The target was an Rrf2 family transcriptional regulator from Oceanospirillaceae: MQLTKQTDYAIRVLIYLATAPRSKLCTVAQLASALDISSNNLAKIVNRFAAQGLITTVRGRHGGMMINTDTLDYRMGDLVVSFETDTELARCEQPLCILSTQCRWRQILAASLHHMIEYMNQYRLRDLLHDSDWLEQVLQLAPQPPSDSLQ

The starting design was a 78-residue minibinder: SLEAERAALRREAEVVQEALAKELAELRRLKRLLRQVGSGAKGEEYERQIRETERRAHVLLKQLERILKKMSALQARM

Here is the predicted structure of the unmutated complex.
């Protein structure tokens, strides 16, 4: 049993956005090149991320995207559930499944997925990053400098 | 006007982005130097400078995030 390609691509995009030091916004073209994912698939992923508040996007010549700092605190199981909810897990709800809600297989599957999600929720996105990753390092800083040094 | 407001935000973002680029470059330089000297008084000094550089980068990153969120909200109104 494997995660969908869309979920796998989504996780790769989040890790990429969080790992490389960048002063400039990341574009869809840069993601496509770096991750070998089609621009059409990336556009869907980026739109989803923006709607969920995982990234901030800006249009225009110098536009692009940046991961929101709060996104690093999302638990991995919750992210997977959010990405899977609109695709594969809703087969019986779209269209309404006339197969019995008493289906024992569906009950076993639901329990198994719950256990997997509980395990994944032991980790946050930040826990997937290496110690050398710039964003995690910056976010784990010591207390703010004295108030008179803020500019 | 909304266009003038957007242009001002873009210019502000560019200033912050340039400052952040300088801090990230300094961070890479300091980390390289720390690897070369390892532990000891010199290494402790580089570690202190790294923490200071990370603090400045953190402030700039939060500023950039705020500016970009304002620009995104403004573009939704346009």
């Amino acid at each position: 049993m494997q995660l969908t390609k869309q979920t796998d691509y989504a996780i790769r995009v989040l890790i990429y956005l969080a790992t490389a030091p960048r002063s400039k916004l990341c574009t869809v073209a840069q993601l496509a090149s770096a991750l070998d994912i089609s621009s059409n698939n990336l556009a869907k992923i980026v739109n989803r991320f923006a709607a969920q508040g995982l990234i901030t996007t800006v249009r225009g010549r110098h536009g692009g995207m940046m991961i929101n700092t709060d996104t690093l605190d999302y638990r991995m199981g919750d992210l997977v559930v959010s990405f899977e909810t609109d695709t594969e897990l809703a087969r019986c709800e779209q269209p309404l499944c006339i197969l019995s809600t008493q289906c024992r297989w569906r009950q076993i599957l639901a329990a198994s997925l719950h256990h997997m999600i509980e395990y994944m929720n032991q980790y946050r996105l930040r826990d997937l990053l290496h110690d050398s990753d710039w964003l995690e390092q910056v976010l784990q800083l010591a207390p703010q400098p004295p108030s008179d040094s803020l500019q | 006007s909304l266009e003038a407001e957007r242009a001002a935000l873009r210019r502000e973002a560019e200033v912050v982005q340039e400052a952040l680029a300088k801090e990230l470059a300094e961070l890479r330089r300091l980390k390289r130097l720390l690897r070369q000297v390892g532990s000891g008084a010199k290494g402790e000094e580089y570690e202190r400078q790294i923490r200071e550089t990370e603090r400045r980068a953190h402030v700039l990153l939060k500023q950039l995030e705020r500016i970009l969120k304002k620009m995104s909200a403004l573009q939704a109104r346009m």

The binder met the target mainly through its second helix. There, Leu61, Leu64, Leu68 and Met71 covered a largely nonpolar surface around target Leu25, Val58 and Met66, while binder Glu65, Ser72 and Gln75 hydrogen-bonded to the backbone of target Thr69, Thr57 and Arg59, respectively. From the first helix, Gln17 and Leu24 reached the target loop running from Pro21 to Ser23. All structures and effects on binding described here were predicted by computation, and none was measured experimentally. Each mutant was built from and compared with the reference, meaning the best design up to that point.

The Glu54Asn mutant was predicted to bind more tightly than the starting design and became the reference. On the second helix, Glu54 had only grazed target Gln137 and Val138, and the shorter, neutral asparagine had no lasting partner. Elsewhere, binder Leu20 came against target Ser23, and binder Glu65 lost contact with target Met66. These shifts did not clearly explain the gain.

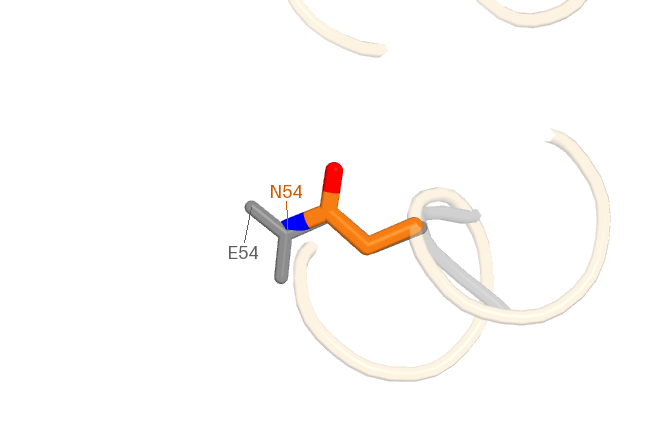
Glu54Asn, with the earlier binder overlaid on the new pose, the old side chain gray and the new one orange; target residues, blue in other close-ups, are too distant to appear. Each close-up shows one of several predicted models, with close polar atoms joined by dashes; the text follows the consensus of the predictions, so the two can differ.

With Leu68Phe, predicted affinity decreased sharply, and the mutation was dropped. Leu68, on the second helix, had rested against target Leu25 and Met66, whereas the mutant could not be placed reliably on the target. Phenylalanine is also hydrophobic, so the likely problem was fitting its larger, rigid ring.

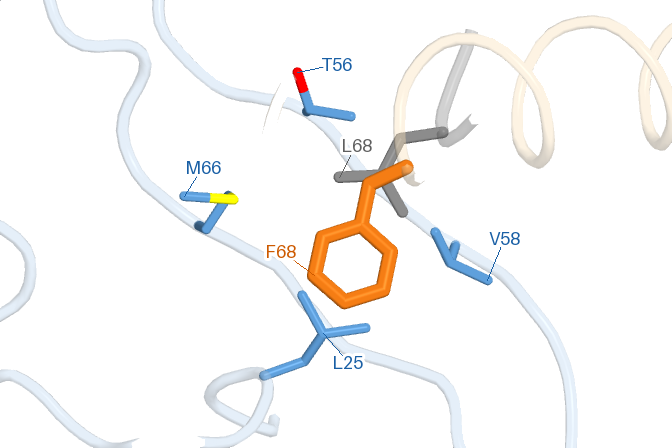
Leu68Phe with target Leu25, Thr56, Val58 and Met66.

Gln75Phe was predicted to bind far worse and was not retained. Near the end of the second helix, Gln75 had lain against target Arg59 and hydrogen-bonded to its backbone. The mutant gave no dependable binding arrangement. A phenyl ring cannot replace the hydrogen bonding of an amide, which may have mattered alongside its added bulk.

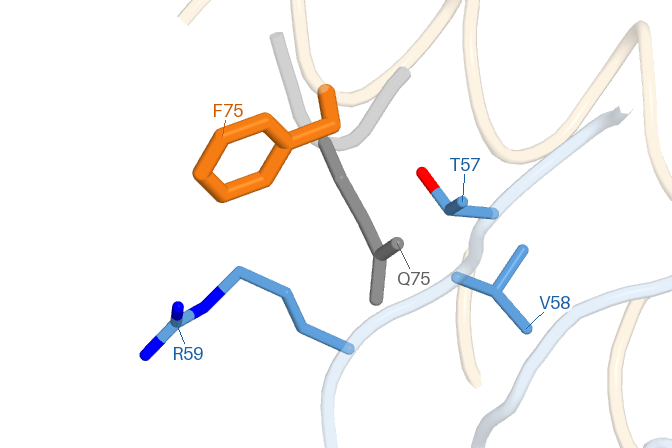
Gln75Phe overlaid on the earlier design's pose, with target Thr57, Val58 and Arg59.

Computed binding went up with Arg10Glu, which was carried forward. Arg10, on the first helix, had brushed target His62, and the glutamate made no persistent contact. Binder Leu20 also lost its contact with target Ser23. The charge reversal may have suited a target loop that carries Arg59, but no direct interaction accounted for the result.

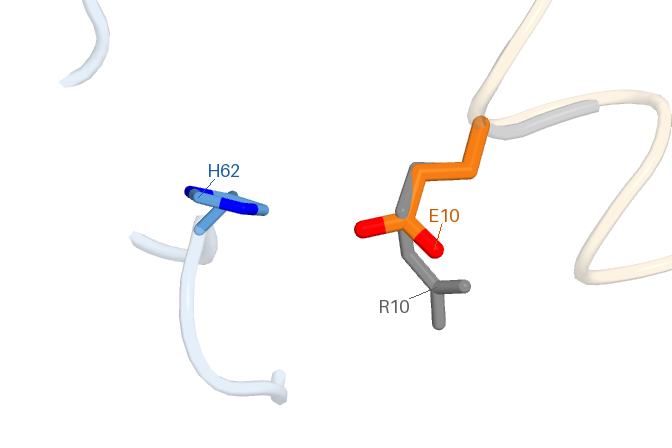
Arg10Glu with target His62.

The Leu24Glu mutant outperformed the reference in silico and replaced it. In the preceding model, this first-helix leucine had leaned on target Trp134. Glutamate instead lay against target Pro21 and Ser23, hydrogen-bonding to the backbone of Arg22 and Ser23 and to the Ser23 side chain. A carboxylate can accept hydrogen bonds from both loop amides and a serine hydroxyl, which probably underlay the gain. Binder Arg35 also formed a salt bridge with target Asp133, and binder Leu20 and Lys62 settled against target Ser23 and Thr69, respectively.

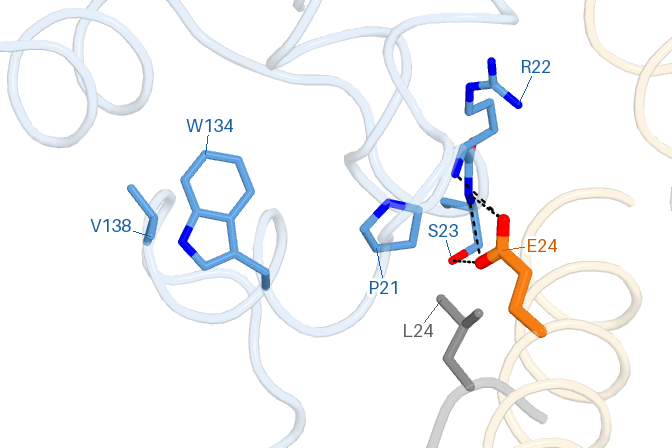
Leu24Glu with target Pro21, Arg22, Ser23, Trp134 and Val138.

Leu20Asn was predicted to bind more weakly, so leucine stayed. One helical turn from binder Glu24, Leu20 had touched target Arg22 and Ser23. The asparagine reached only Ser23, and binder Glu65 lost contact with target Met66. A polar amide may have been a poorer cover for this loop than the leucine's methyl groups.

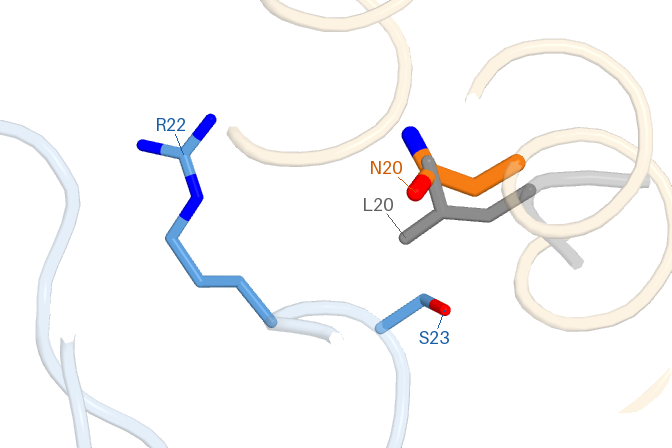
Leu20Asn with target Arg22 and Ser23.

The double mutant Leu20Glu and Arg35Lys underperformed in silico and was set aside. Glu20 touched and hydrogen-bonded to target Ser23 but gave up Arg22, while binder Glu24 lost its hold on Ser23. Farther along the first helix, Lys35 only skimmed target Asp133, where arginine had made a salt bridge. The neighboring glutamates may have competed for the serine, although this mutant alone could not separate the two mutations.

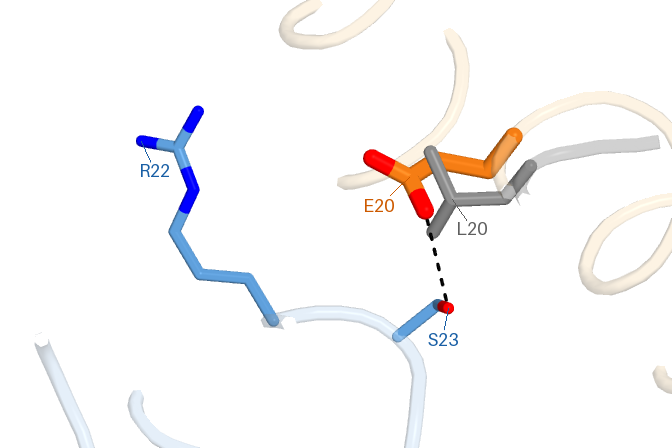
Leu20Glu with target Arg22 and Ser23.

Predicted affinity decreased with Leu20Gln, and the reference was kept. Like leucine, the glutamine lay against target Arg22 and Ser23, so the contacts offered no explanation. One possibility, shared with asparagine, was the cost of partly burying an amide that formed no hydrogen bond to the target.

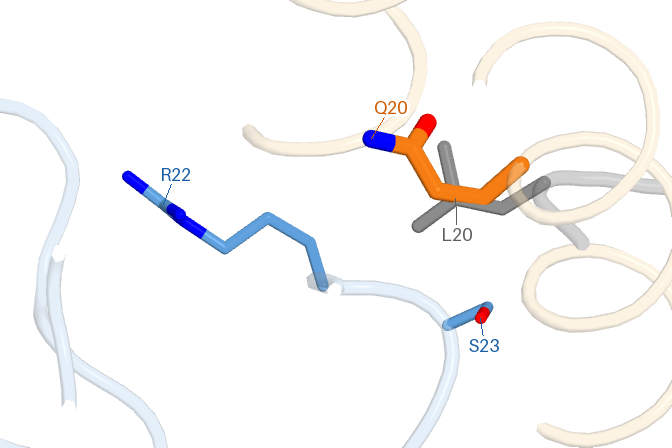
Leu20Gln with target Arg22 and Ser23.

Arg35Lys by itself left computed binding about the same and was not adopted. The lysine preserved the positive charge and the salt bridge with target Asp133, though binder Lys62 no longer nestled against target Thr69. This pointed to Leu20Glu as the more likely liability in the earlier double mutant.

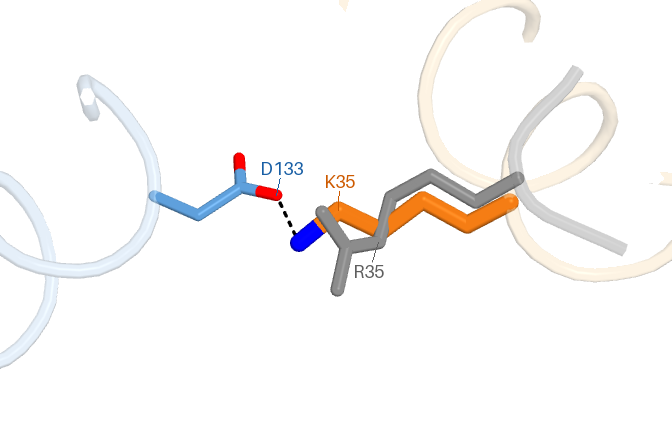
Arg35Lys with target Asp133.

A mutant combining Arg6Phe and Leu61Ile was predicted to bind better, and both mutations entered the reference. Early in the first helix, Arg6 had lacked a stable partner, whereas phenylalanine reached target Val58. On the second helix, Leu61 had contacted target Arg22, Met66 and Thr69, and isoleucine kept only Arg22. Either the added nonpolar contact or the altered branching at position 61 could have helped, but neither mutation was examined alone.

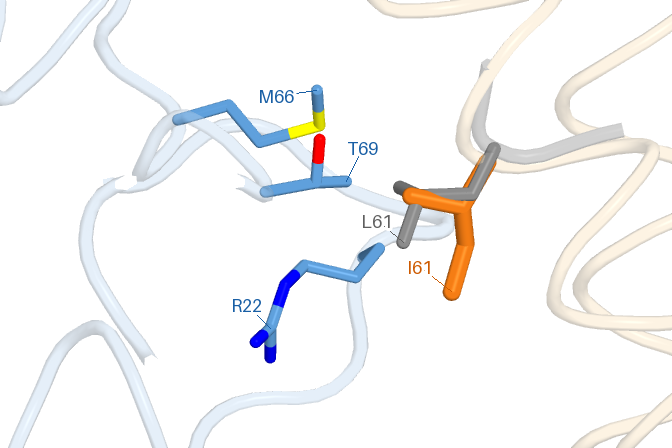
Leu61Ile with target Arg22, Met66 and Thr69.

Ile61Thr performed on a par with the reference in silico, and isoleucine remained. Threonine rested against target Arg22 as isoleucine had. Both branch at the beta carbon, suggesting that a compact shape sufficed here even when it carried a hydroxyl.

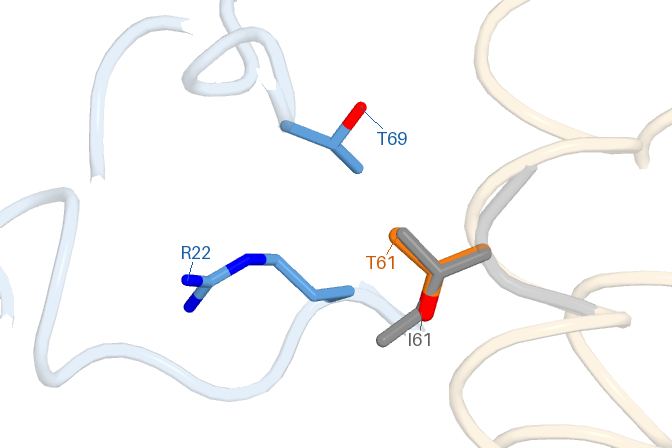
Ile61Thr with target Arg22 and Thr69.

With Glu24Phe and Ile61Gln together, computed binding went down steeply, and neither was kept. Phe24 lay along target Pro21, Arg22 and Ser23 but made none of the glutamate's hydrogen bonds. Gln61 had only glancing contact with target Arg22 and Thr69. In addition, binder Leu20 parted from target Arg22, and binder Glu65 from target Met66. The missing hydrogen bonds were a plausible cause, but a contribution from Gln61 could not be excluded.

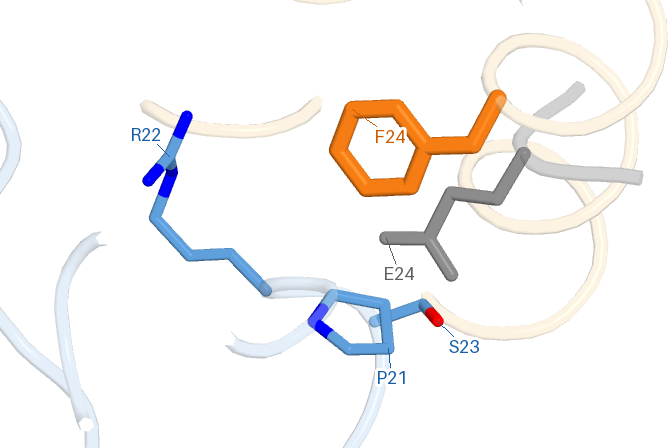
Glu24Phe with target Pro21, Arg22 and Ser23.

Leu74Val made no appreciable difference to predicted affinity and was not carried forward. Neither side chain engaged the target consistently from this position late in the second helix, in keeping with its tolerance of a smaller residue.

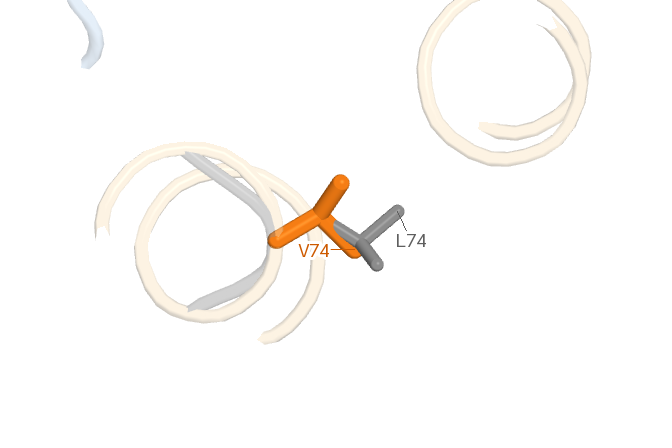
Leu74Val, with no target residue near enough to be shown.

The Lys62Ser mutant was predicted to bind about as well as the reference, which stayed in place. From the second helix, Lys62 had touched and hydrogen-bonded to target Thr69, and the short serine did neither. That interaction appeared dispensable, perhaps because binder Glu65 also held Thr69.

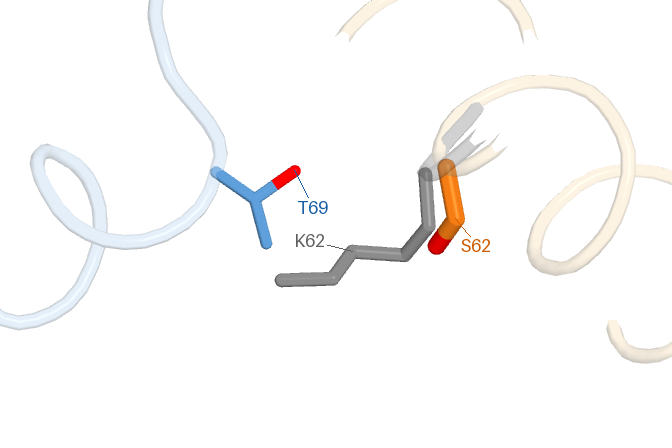
Lys62Ser with target Thr69.

Computed binding held roughly level with Leu20Thr, and leucine was retained. Threonine touched target Ser23 but not Arg22. Binder Gln17 lost its hydrogen bond to the Ser23 backbone, and binder Glu24 sat less snugly against that serine while keeping its hydrogen bonds. Neither polarity nor loss of the Arg22 contact therefore seemed sufficient to explain the earlier results at position 20. The small, branched threonine may have been easier to accommodate than an amide or carboxylate, although it was assessed in a later reference.

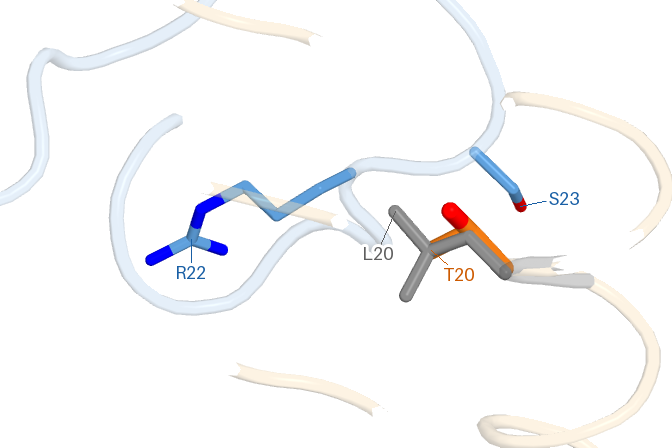
Leu20Thr with target Arg22 and Ser23.

Arg35Gly roughly matched the reference in silico and was not taken up. Removing the side chain abolished the salt bridge with target Asp133. The pairing apparently contributed little, as is common for charges that water can solvate just as well.

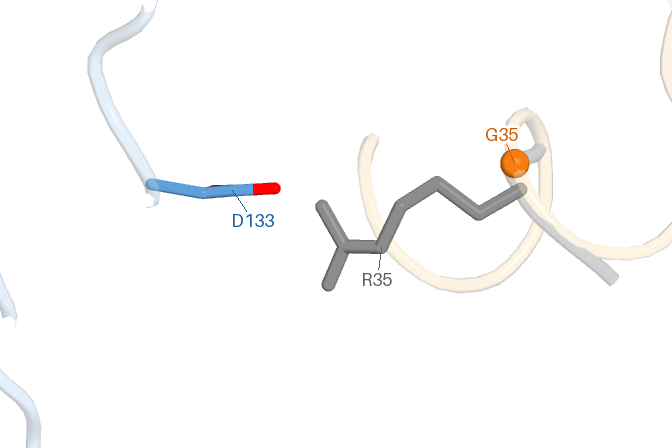
Arg35Gly with target Asp133.

When Phe6Glu was paired with Arg35His, predicted affinity was essentially unchanged, and the reference stood. Glu6 lost the ring's contact with target Val58, and His35 did not maintain an interaction with target Asp133. Since position 35 had already tolerated substitution, Phe6 also seemed dispensable. This hinted, without isolating it, that Leu61Ile or the removal of Arg6 lay behind the earlier gain.

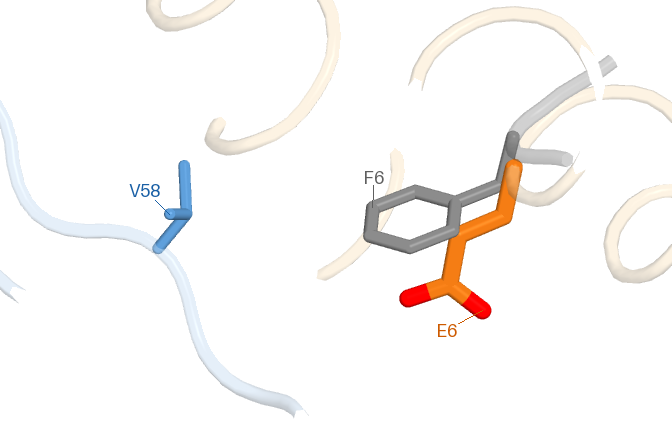
Phe6Glu with target Val58.

Glu24Lys was predicted to bind much more weakly and was discarded. The lysine made no sustained contact with the target, forfeiting the glutamate's interactions with Pro21, Arg22 and Ser23. Binder Gln17 also lost its hydrogen bond to the target Ser23 backbone, and a new contact between binder Leu64 and target Arg22 did not compensate. A lysine side chain cannot accept hydrogen bonds when charged and may have been repelled by Arg22. Together with the leucine and phenylalanine variants, this suggested that the loop favored an acceptor at position 24.

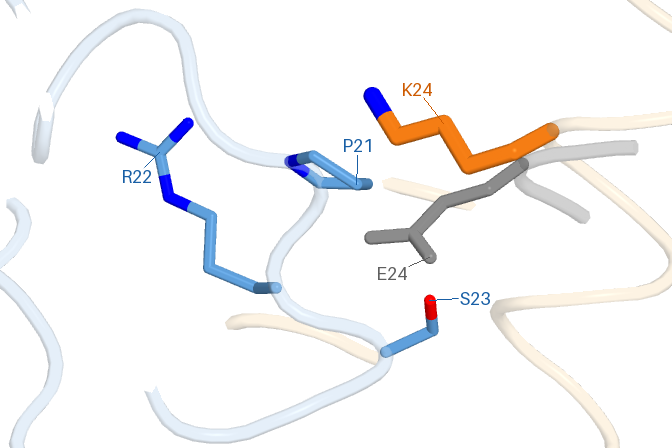
Glu24Lys with target Pro21, Arg22 and Ser23.

Glu65Asn had little effect on computed binding, and glutamate was kept. On the second helix, Glu65 had lain against target Met66 and Asn68 and hydrogen-bonded to the backbone and side chain of Thr69. Asparagine touched the same residues and preserved the backbone bond, but bonded to Asn68 in place of the Thr69 side chain. Binder Lys62 lost its interactions with target Thr69. A neutral polar group thus seemed able to stand in for the charge.

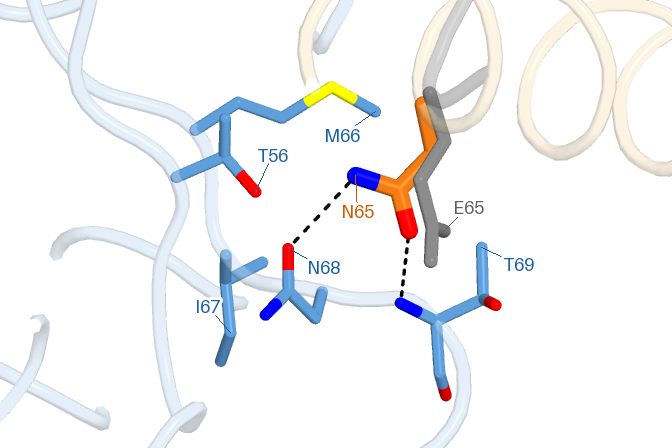
Glu65Asn with target Thr56, Met66, Ile67, Asn68 and Thr69.

The best design overall carried Arg6Phe, Arg10Glu, Leu24Glu, Glu54Asn and Leu61Ile. It was predicted to bind far better than the starting design, with a confidently modelled interface. Its sequence was: SLEAEFAALEREAEVVQEALAKEEAELRRLKRLLRQVGSGAKGEEYERQIRETNRRAHVLIKQLERILKKMSALQARM

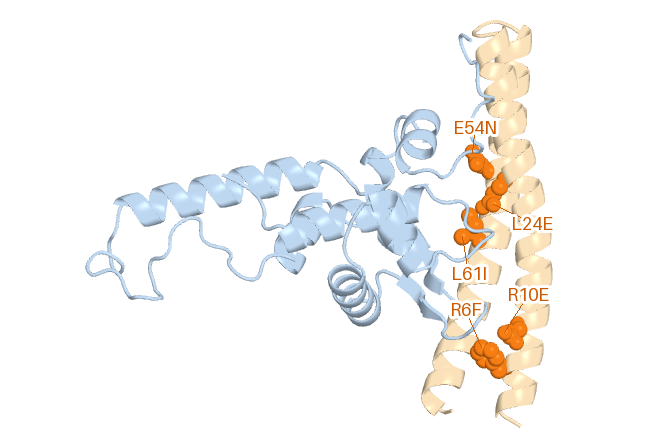
The final complex, with the target pale blue, the binder pale orange and the side chains that differ from the starting design as orange spheres.

Taken together, the predictions favored a binder that covered the target's nonpolar surface with aliphatic side chains and hydrogen-bonded to the backbone around it. On the first helix, the clearest preference was for glutamate at position 24, facing target Pro21 to Ser23. Leucine or threonine suited nearby position 20. On the second helix, the predictions favored Leu68 against target Leu25, Val58 and Met66, and Gln75 at the backbone of target Arg59. Position 61 accepted isoleucine or threonine beside target Arg22, and position 65 accepted glutamate or asparagine at target Thr69. Binder Gln17, Lys31, Leu64, Lys69, Met71 and Ser72 also lined the final interface but were never varied.

The substitutions to avoid, according to the predictions, were phenylalanine at binder position 68 or 75, a positive or hydrophobic side chain at 24, and an amide or, probably, a carboxylate at 20. Binder Glu10 and Asn54 were favored despite having no stable target contact, whereas Phe6, Arg35 and Lys62 each touched the target yet could be replaced with little change in predicted affinity.